# Antibody mutations at a glutaredoxin surface

The target, a glutaredoxin family protein from Bacillota: MKKITIYIRDNCIHCHHAKSWLTENSVNFEEKNISSNKEYLEELETQKINGVPYTIWTDDTTNTNGAILGFNPMKFKKEFT

The starting antibody Fv: VH: EVQLVESGGGLIQPGGSLRLSCVVSGFSFLFSDDSWIRQAPGKGLEWVSVIYDFGLIAYADSVKGRFTISRDSSQNTLYLQMNSLRAEDTAVYYCARDTVEVSAWGQGTLVTVSS VL: DIQMTQSPSPLSASVGDRVTITCQASQDISIYLNWYQQKPGKAPKLLIHDASTLRAGVPSRFSGSGSGTDFTFTISSLQPEDIATYYCQQLSLTSSTFGGGTKVEIK

Predicted complex (target, then binder):
Amino acid sequence: MKKITIYIRDNCIHCHHAKSWLTENSVNFEEKNISSNKEYLEELETQKINGVPYTIWTDDTTNTNGAILGFNPMKFKKEFT
Amino acid sequence: EVQLVESGGGLIQPGGSLRLSCVVSGFSFLFSDDSWIRQAPGKGLEWVSVIYDFGLIAYADSVKGRFTISRDSSQNTLYLQMNSLRAEDTAVYYCARDTVEVSAWGQGTLVTVSS
Amino acid sequence: DIQMTQSPSPLSASVGDRVTITCQASQDISIYLNWYQQKPGKAPKLLIHDASTLRAGVPSRFSGSGSGTDFTFTISSLQPEDIATYYCQQLSLTSSTFGGGTKVEIK
């Protein structure tokens, strides 16, 4: 089972659409809003990630992981459905 | 303090080209959407273009194919290349930057397209 | 592009009045709407994003509401420093549009 986390910020139209896509497709996810918690911003800076939405997933069953920068419906569909 | 300074405006004939620059100084976060917005004299605001922090670019229909937004993150500078200029492009052009902590606009630079 | 119809324009009110400005979108834009204040000779300032969320430092007398196609901006008690032109802005994945603006004047 994939554990999915999405980093977002306030005033971000692509963040809103990515979250809506995940919800509409019944994909469970954890949301980390960098506008409301500086620790989440620091997590992205440590990873050298420069933009949001940023969606990461881990799969402990297969010991694999991945990430998608921005909202791309085709990538989201391929990865999370 | 975040400051945005536009330059490159001026008087140009229809069909001409101009390149606008917007230099951002002060503290700069990487999570920024950068935009150009224009305002014709005595008129309202008109969105022109945006480059999102993750790299996607969008344009208003009125400028597609004629204007190109770009930025140089190493120089913290936003650009607008304007080609095939028309009289209706006459406006004050503002750059704007949204970050996690700041939403800031420059002072504007005037572009006048007239024969 | 999505059309934004903003009203009234202009608007005249007295200090202390409740001021209401509306924007109507030509199609459903969910909550993806901003409100800006522009004072004469100045660049615009973002007051509200996502229809109703005040930016930090914006006085609480400003508020926004609405979703879909109909949006409202309210100043609960007009102050002299609120003389400005107010704009709504819709945001979509591939475009943005401003309303025509509402100039607020003190009687």

The site spans target loops carrying Arg9 to Asn11, Ile34 and Ile49 to Pro53, with helical residues including Ile13, His14, His16, His17, Leu41 and Leu44. Antibody residues are marked heavy or light, and numbering runs sequentially along each chain, not by an antibody scheme. Every structure and binding outcome here is computed, with nothing measured. Each mutant is built from and compared with the incumbent, the best design so far.

## Mutant 1

If we change heavy valine 100 to phenylalanine, does binding go down?

Prediction: No, it holds about steady, and the incumbent stays.

Heavy Val100 rests against target Ile34, whereas the ring meets target Arg9, Asp10 and Ser35. Light His49 loses target Asp10 and Asn11, and light Leu93 trades target Ile13 for Phe71. Gains and losses plausibly cancel.

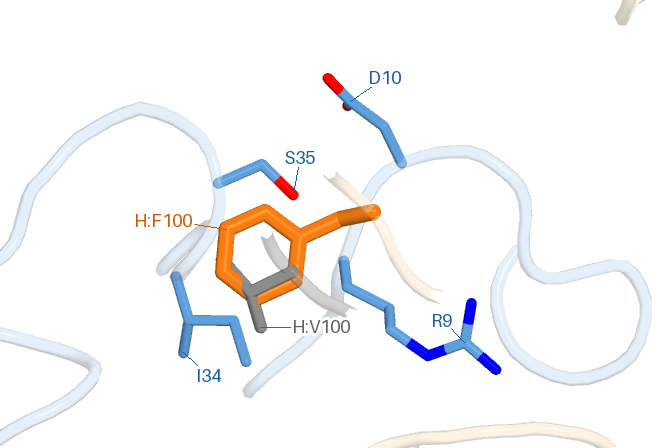
Heavy valine 100 (gray) to phenylalanine (orange), with target Arg9, Asp10, Ile34 and Ser35 in blue. These views use one predicted model apiece and draw its polar contacts as dashes; the text follows the consensus of the predictions, so the two can differ.

## Mutant 2

Would heavy phenylalanine 31 to leucine, with light leucine 91 to valine, be a step backward?

Prediction: Yes, binding worsens sharply.

Heavy Phe31 nestles among target Ile34, Leu41, Leu44 and Ile49 to Val52, a largely hydrophobic patch, while light Leu91 only grazes target Ile13. The mutant cannot be placed reliably. Leucine may fill the patch poorly, but the two mutations are not separated.

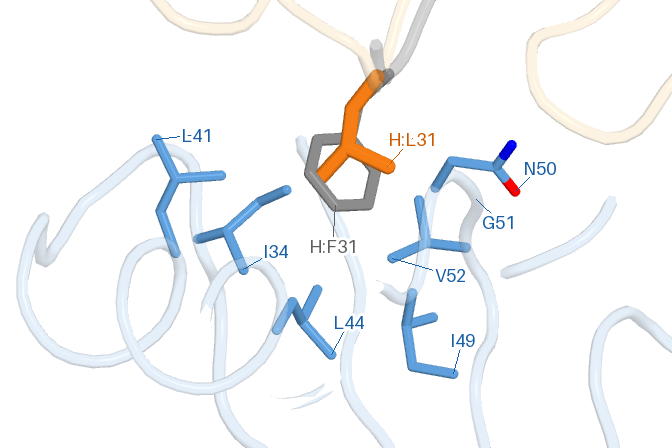
Heavy phenylalanine 31 to leucine, with target Ile34, Leu41, Leu44 and Ile49 to Val52.

## Mutant 3

What is expected of heavy phenylalanine 31 to tyrosine plus light leucine 93 to isoleucine?

Prediction: Binding is likely impaired relative to the incumbent.

Heavy Tyr31 keeps most of the patch and hydrogen-bonds to the target Ile49 backbone, but loses target Val52. Light Ile93 still touches target His14 and His17, yet gives up target Ile13 and a backbone hydrogen bond to His14. Either the added hydroxyl or the altered branching could be responsible.

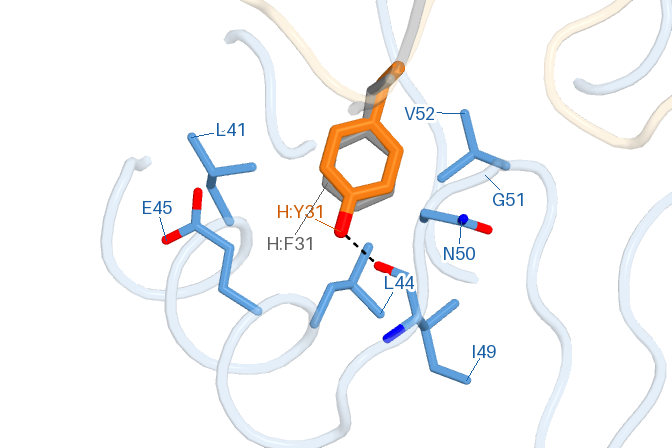
Heavy phenylalanine 31 to tyrosine, with target Leu41, Leu44, Glu45 and Ile49 to Val52.

## Mutant 4

Is light leucine 93 to alanine an improvement over the incumbent?

Prediction: No, it is a step backward.

Light Leu93 lies across target Ile13, His14 and His17, and with alanine no dependable complex emerges. As the only mutation, it suggests that a methyl group is too short to cover this helical surface.

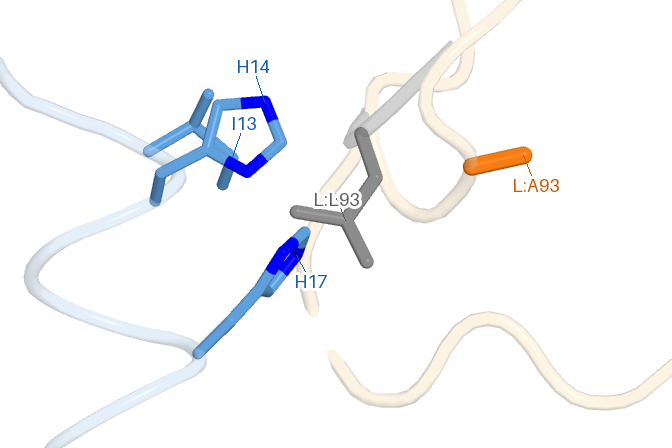
Light leucine 93 to alanine, with target Ile13, His14 and His17.

## Mutant 5

What is the impact on binding of heavy tyrosine 52 to histidine with heavy glutamate 101 to tyrosine?

Prediction: Positive, most likely, and both mutations enter the incumbent.

The smaller heavy His52 keeps target His14 and releases Ile13. Heavy position 101 goes from brushing target Lys38 to brushing Leu41. Heavy Phe54 shifts from target His14 and Pro53 to Gly51 and Val52, heavy Asp53 gains packing against target Val52, and heavy Phe31 loses target Ile49. A closer fit around target Val52 may explain the gain, though neither mutation can claim it alone.

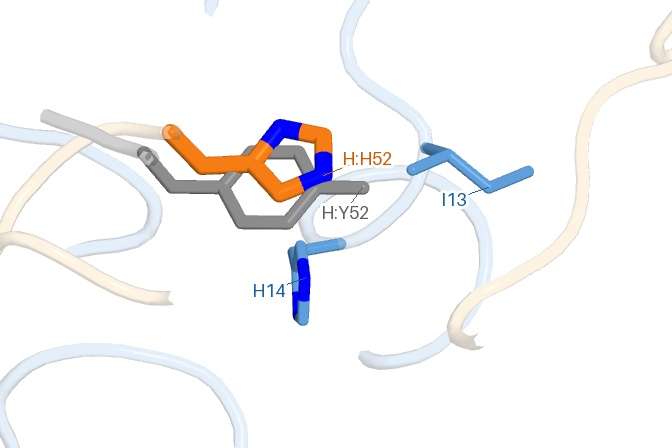
Heavy tyrosine 52 to histidine, with target Ile13 and His14.

## Mutant 6

Does heavy leucine 56 to glutamate leave binding unchanged?

Prediction: No, binding goes up, and this mutant becomes the incumbent.

Both side chains lean on target His14, and heavy Phe31 now regains target Ile49. A carboxylate may suit the polar histidine better than leucine does, although no new hydrogen bond or salt bridge appears.

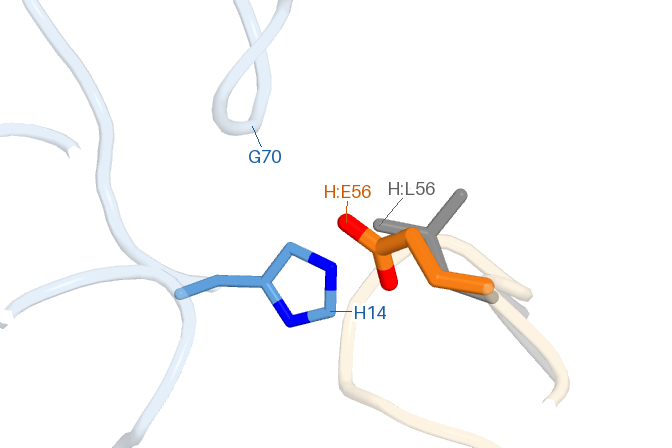
Heavy leucine 56 to glutamate, with target His14 and Gly70.

## Mutant 7

If we change heavy phenylalanine 31 to glycine and light leucine 93 to threonine, does binding go down?

Prediction: Yes, it drops steeply.

Heavy Gly31 replaces all the ring's packing with a backbone hydrogen bond to target Asn50. Light Thr93 loses target His14 and merely skims Ile13 and His17. Stripping hydrophobic bulk from both places probably costs far more than that bond returns.

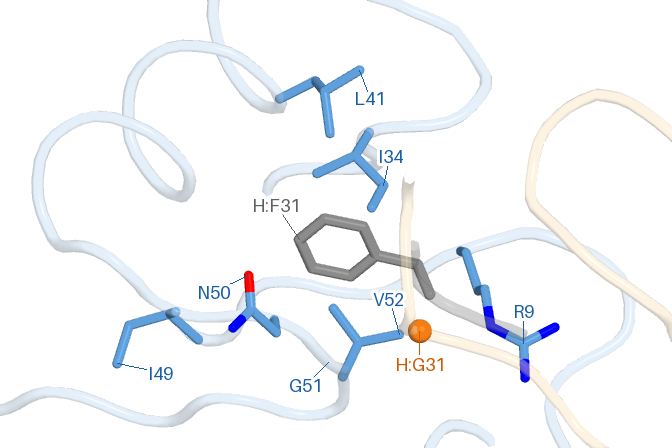
Heavy phenylalanine 31 to glycine, with target Arg9, Ile34, Leu41 and Ile49 to Val52.

## Mutant 8

Would light tyrosine 32 to leucine, with light leucine 93 to proline, set this binder back?

Prediction: Yes, binding worsens greatly.

Light position 32 moves from target Ile13 and His16 to His16 and His17. Light Pro93 keeps leucine's partners, and light Ser30 gains a hydrogen bond to target His16. These contacts do not explain so large a loss, though proline may strain its loop.

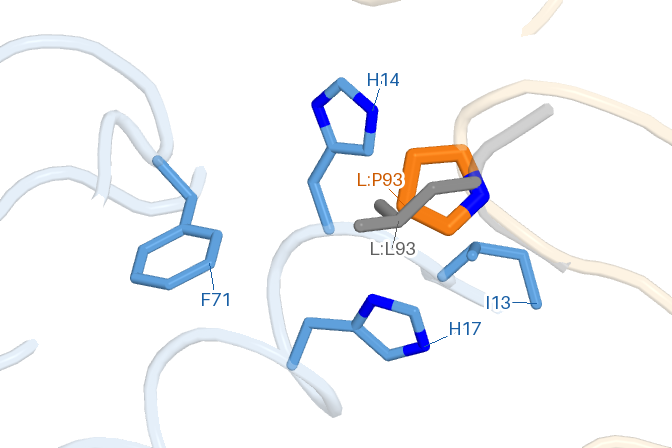
Light leucine 93 to proline, with target Ile13, His14, His17 and Phe71.

## Mutant 9

How should heavy aspartate 53 to tyrosine plus heavy tyrosine 101 to leucine compare with the incumbent?

Prediction: Binding is likely much impaired.

Heavy Asp53 forms a salt bridge with target Arg9 and a hydrogen bond to the target Val52 backbone, while heavy Tyr101 by now rests on target Leu41. The mutant has no trustworthy bound structure. Exchanging a compact charge for a bulky neutral ring is a plausible cause, but the second mutation may contribute.

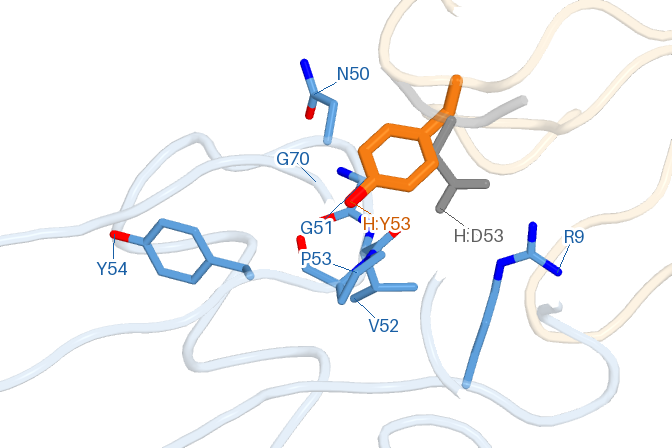
Heavy aspartate 53 to tyrosine, overlaid on the incumbent's pose, with target Arg9, Asn50 to Tyr54 and Gly70.

## Mutant 10

Does light aspartate 50 to leucine improve on the incumbent?

Prediction: No, it loses ground.

Light Asp50 sits near the like charge of target Asp10, but hydrogen-bonds to target His16 and the Asn11 backbone. Leucine makes only glancing contact with target His16. The lost bonds apparently outweigh any relief from repulsion.

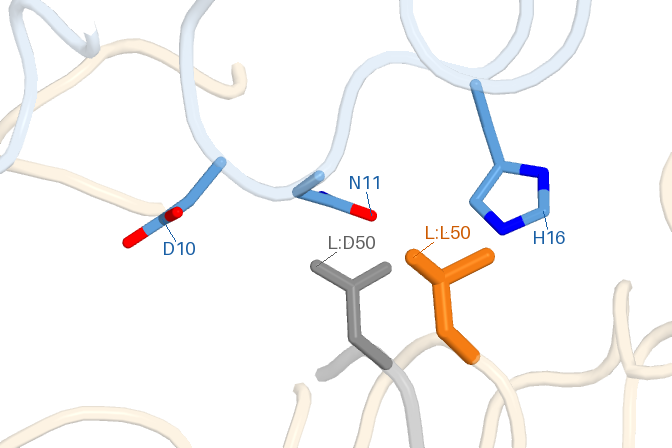
Light aspartate 50 to leucine, with target Asp10, Asn11 and His16.

## Mutant 11

How would you describe the effect of heavy serine 32 to glycine with light tyrosine 32 to asparagine?

Prediction: Most likely positive for binding, so both are carried forward.

Heavy position 32 hardly reaches target Arg9 before or after. Light Asn32 preserves tyrosine's contacts with target Ile13 and His16 and adds a hydrogen bond to the latter. Elsewhere, heavy Val100 swaps target Ser35 for Leu41, and heavy Tyr101 hydrogen-bonds to target Glu45. The new bonds may drive the gain, but each mutation's share is unknown.

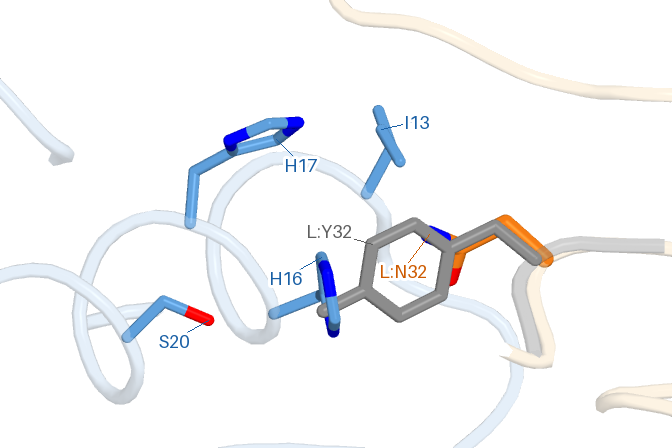
Light tyrosine 32 to asparagine, with target Ile13, His16, His17 and Ser20.

## Mutant 12

Do heavy phenylalanine 31 to valine and heavy phenylalanine 54 to arginine leave binding unchanged?

Prediction: No, binding falls a long way.

Heavy Phe31 occupies the hydrophobic patch, and heavy Phe54 covers target Gly51, Val52, Leu69 and Gly70. Without these rings, the antibody's placement is uncertain. Valine may be too small, and arginine too polar for its surroundings.

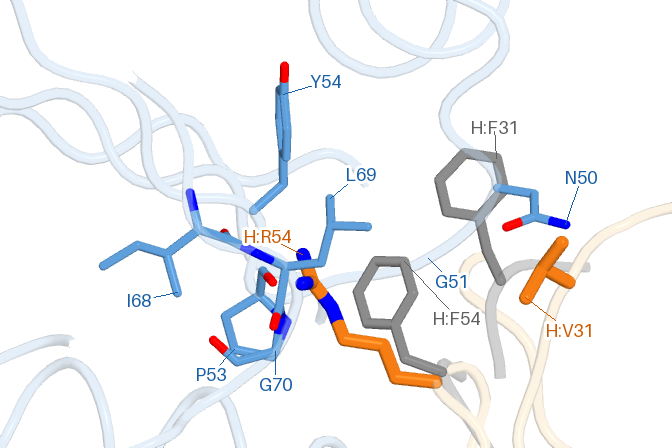
Heavy phenylalanine 31 to valine and phenylalanine 54 to arginine, overlaid on the incumbent's pose, with target Asn50, Gly51, Pro53, Tyr54 and Ile68 to Gly70.

## Mutant 13

If we change heavy aspartate 53 to leucine and light leucine 93 to arginine, does binding decline?

Prediction: Yes, it drops heavily.

No reliable complex is obtained. Leucine resembles aspartate in shape but cannot form its salt bridge with target Arg9, while arginine brings charge to where light Leu93 meets target Ile13, His14 and His17. Either could do the damage.

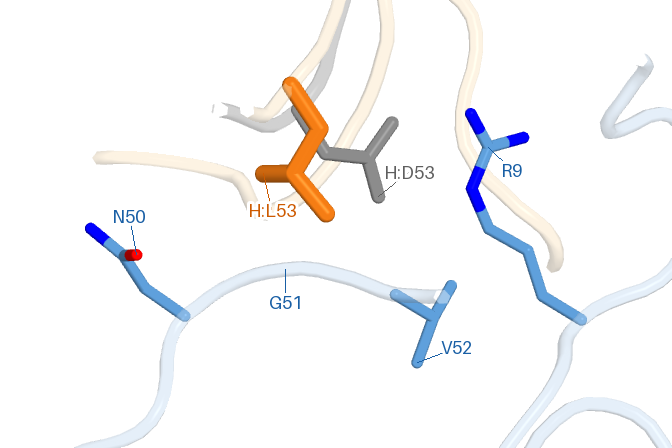
Heavy aspartate 53 to leucine, overlaid on the incumbent's pose, with target Arg9, Asn50, Gly51 and Val52.

## Mutant 14

Would heavy aspartate 98 to valine be a step backward?

Prediction: Yes, a large one.

Heavy Asp98 only brushes target Arg9 and Asn11, yet the mutant finds no convincing position on the target. Such faint contacts do not account for this. The aspartate may shape its loop or complement the arginine's charge from a distance.

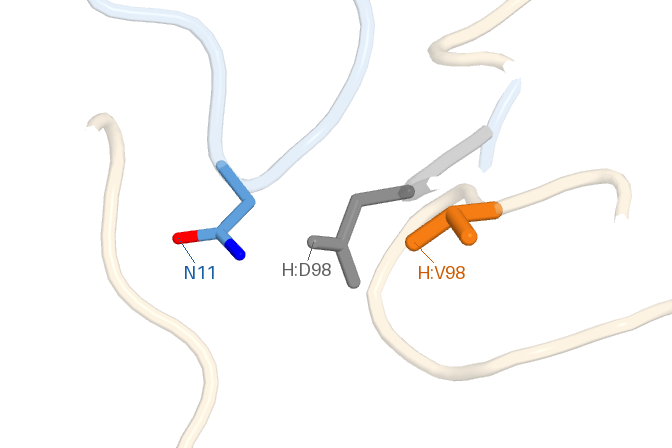
Heavy aspartate 98 to valine, with target Asn11.

## Mutant 15

What binding outcome is expected from heavy phenylalanine 31 to threonine?

Prediction: Likely severe impairment relative to the incumbent.

Heavy Thr31 hydrogen-bonds to target Asn50 but abandons the hydrophobic patch. The bonds from heavy Tyr101 to target Glu45 and light Asn32 to target His16 also vanish. This mutant isolates heavy position 31 and suggests that polar contacts are a poor substitute for the ring's packing.

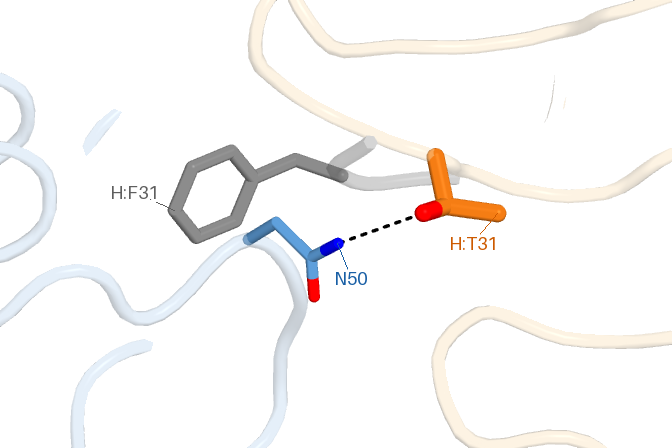
Heavy phenylalanine 31 to threonine, with the incumbent overlaid on the mutant's pose beside target Asn50.

## Mutant 16

Is light serine 92 to alanine an improvement over the incumbent?

Prediction: No, it is a long step backward.

Light Ser92 scarcely meets target Ile13, but removing its hydroxyl leaves the bound arrangement unresolved. The contacts offer no explanation, though the serine might help position neighbouring light Leu93.

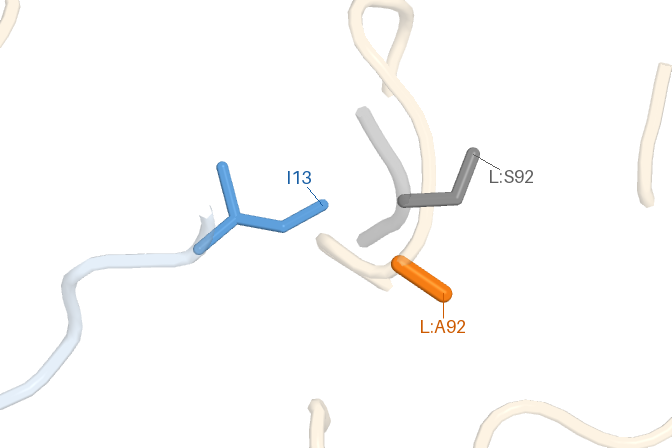
Light serine 92 to alanine, with target Ile13.

## What the predictions favor

The best design is mutant 11: VH: EVQLVESGGGLIQPGGSLRLSCVVSGFSFLFGDDSWIRQAPGKGLEWVSVIHDFGEIAYADSVKGRFTISRDSSQNTLYLQMNSLRAEDTAVYYCARDTVYVSAWGQGTLVTVSS VL: DIQMTQSPSPLSASVGDRVTITCQASQDISINLNWYQQKPGKAPKLLIHDASTLRAGVPSRFSGSGSGTDFTFTISSLQPEDIATYYCQQLSLTSSTFGGGTKVEIK

It carries heavy serine 32 to glycine, tyrosine 52 to histidine, leucine 56 to glutamate and glutamate 101 to tyrosine, plus light tyrosine 32 to asparagine. It is predicted to bind far better than the start, with a confidently modelled interface.

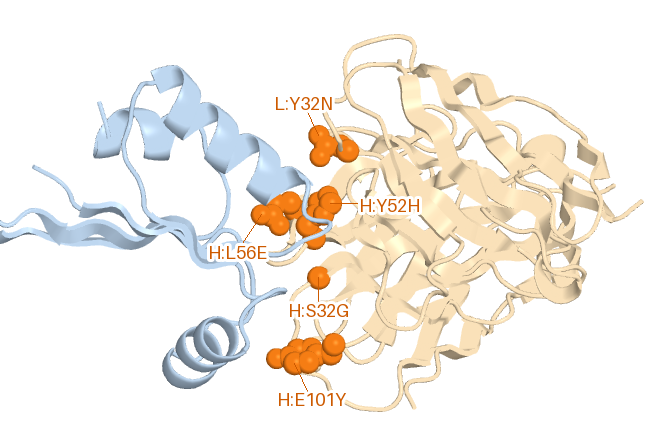
The final complex, with the target pale blue, the antibody pale orange and side chains that differ from the start as orange spheres.

The predictions favor phenylalanine at heavy 31, in the patch around target Leu41 and Val52, and leucine at light 93, across target Ile13, His14 and His17. Every mutant replacing either fares worse, including a single mutation at each. Heavy Phe54 adds packing near target Leu69, and heavy Asp33 and Asp53 pair with target Arg9, although none of these is tested alone.

Near the target's histidines, the predictions also favor polar partners: glutamate at heavy 56 and aspartate at light 50, with histidine at heavy 52 and asparagine at light 32 supported only as parts of pairs. The same caution applies to heavy Gly32 and to heavy Tyr101, which reaches target Leu41 and Glu45.

They argue against shrinking the hydrophobic anchors or making them polar, and against trading the aspartates at heavy 53, heavy 98 or light 50 for hydrophobic side chains. Light Ser92 is also best kept, since little contact with the target does not mean a position is free to change.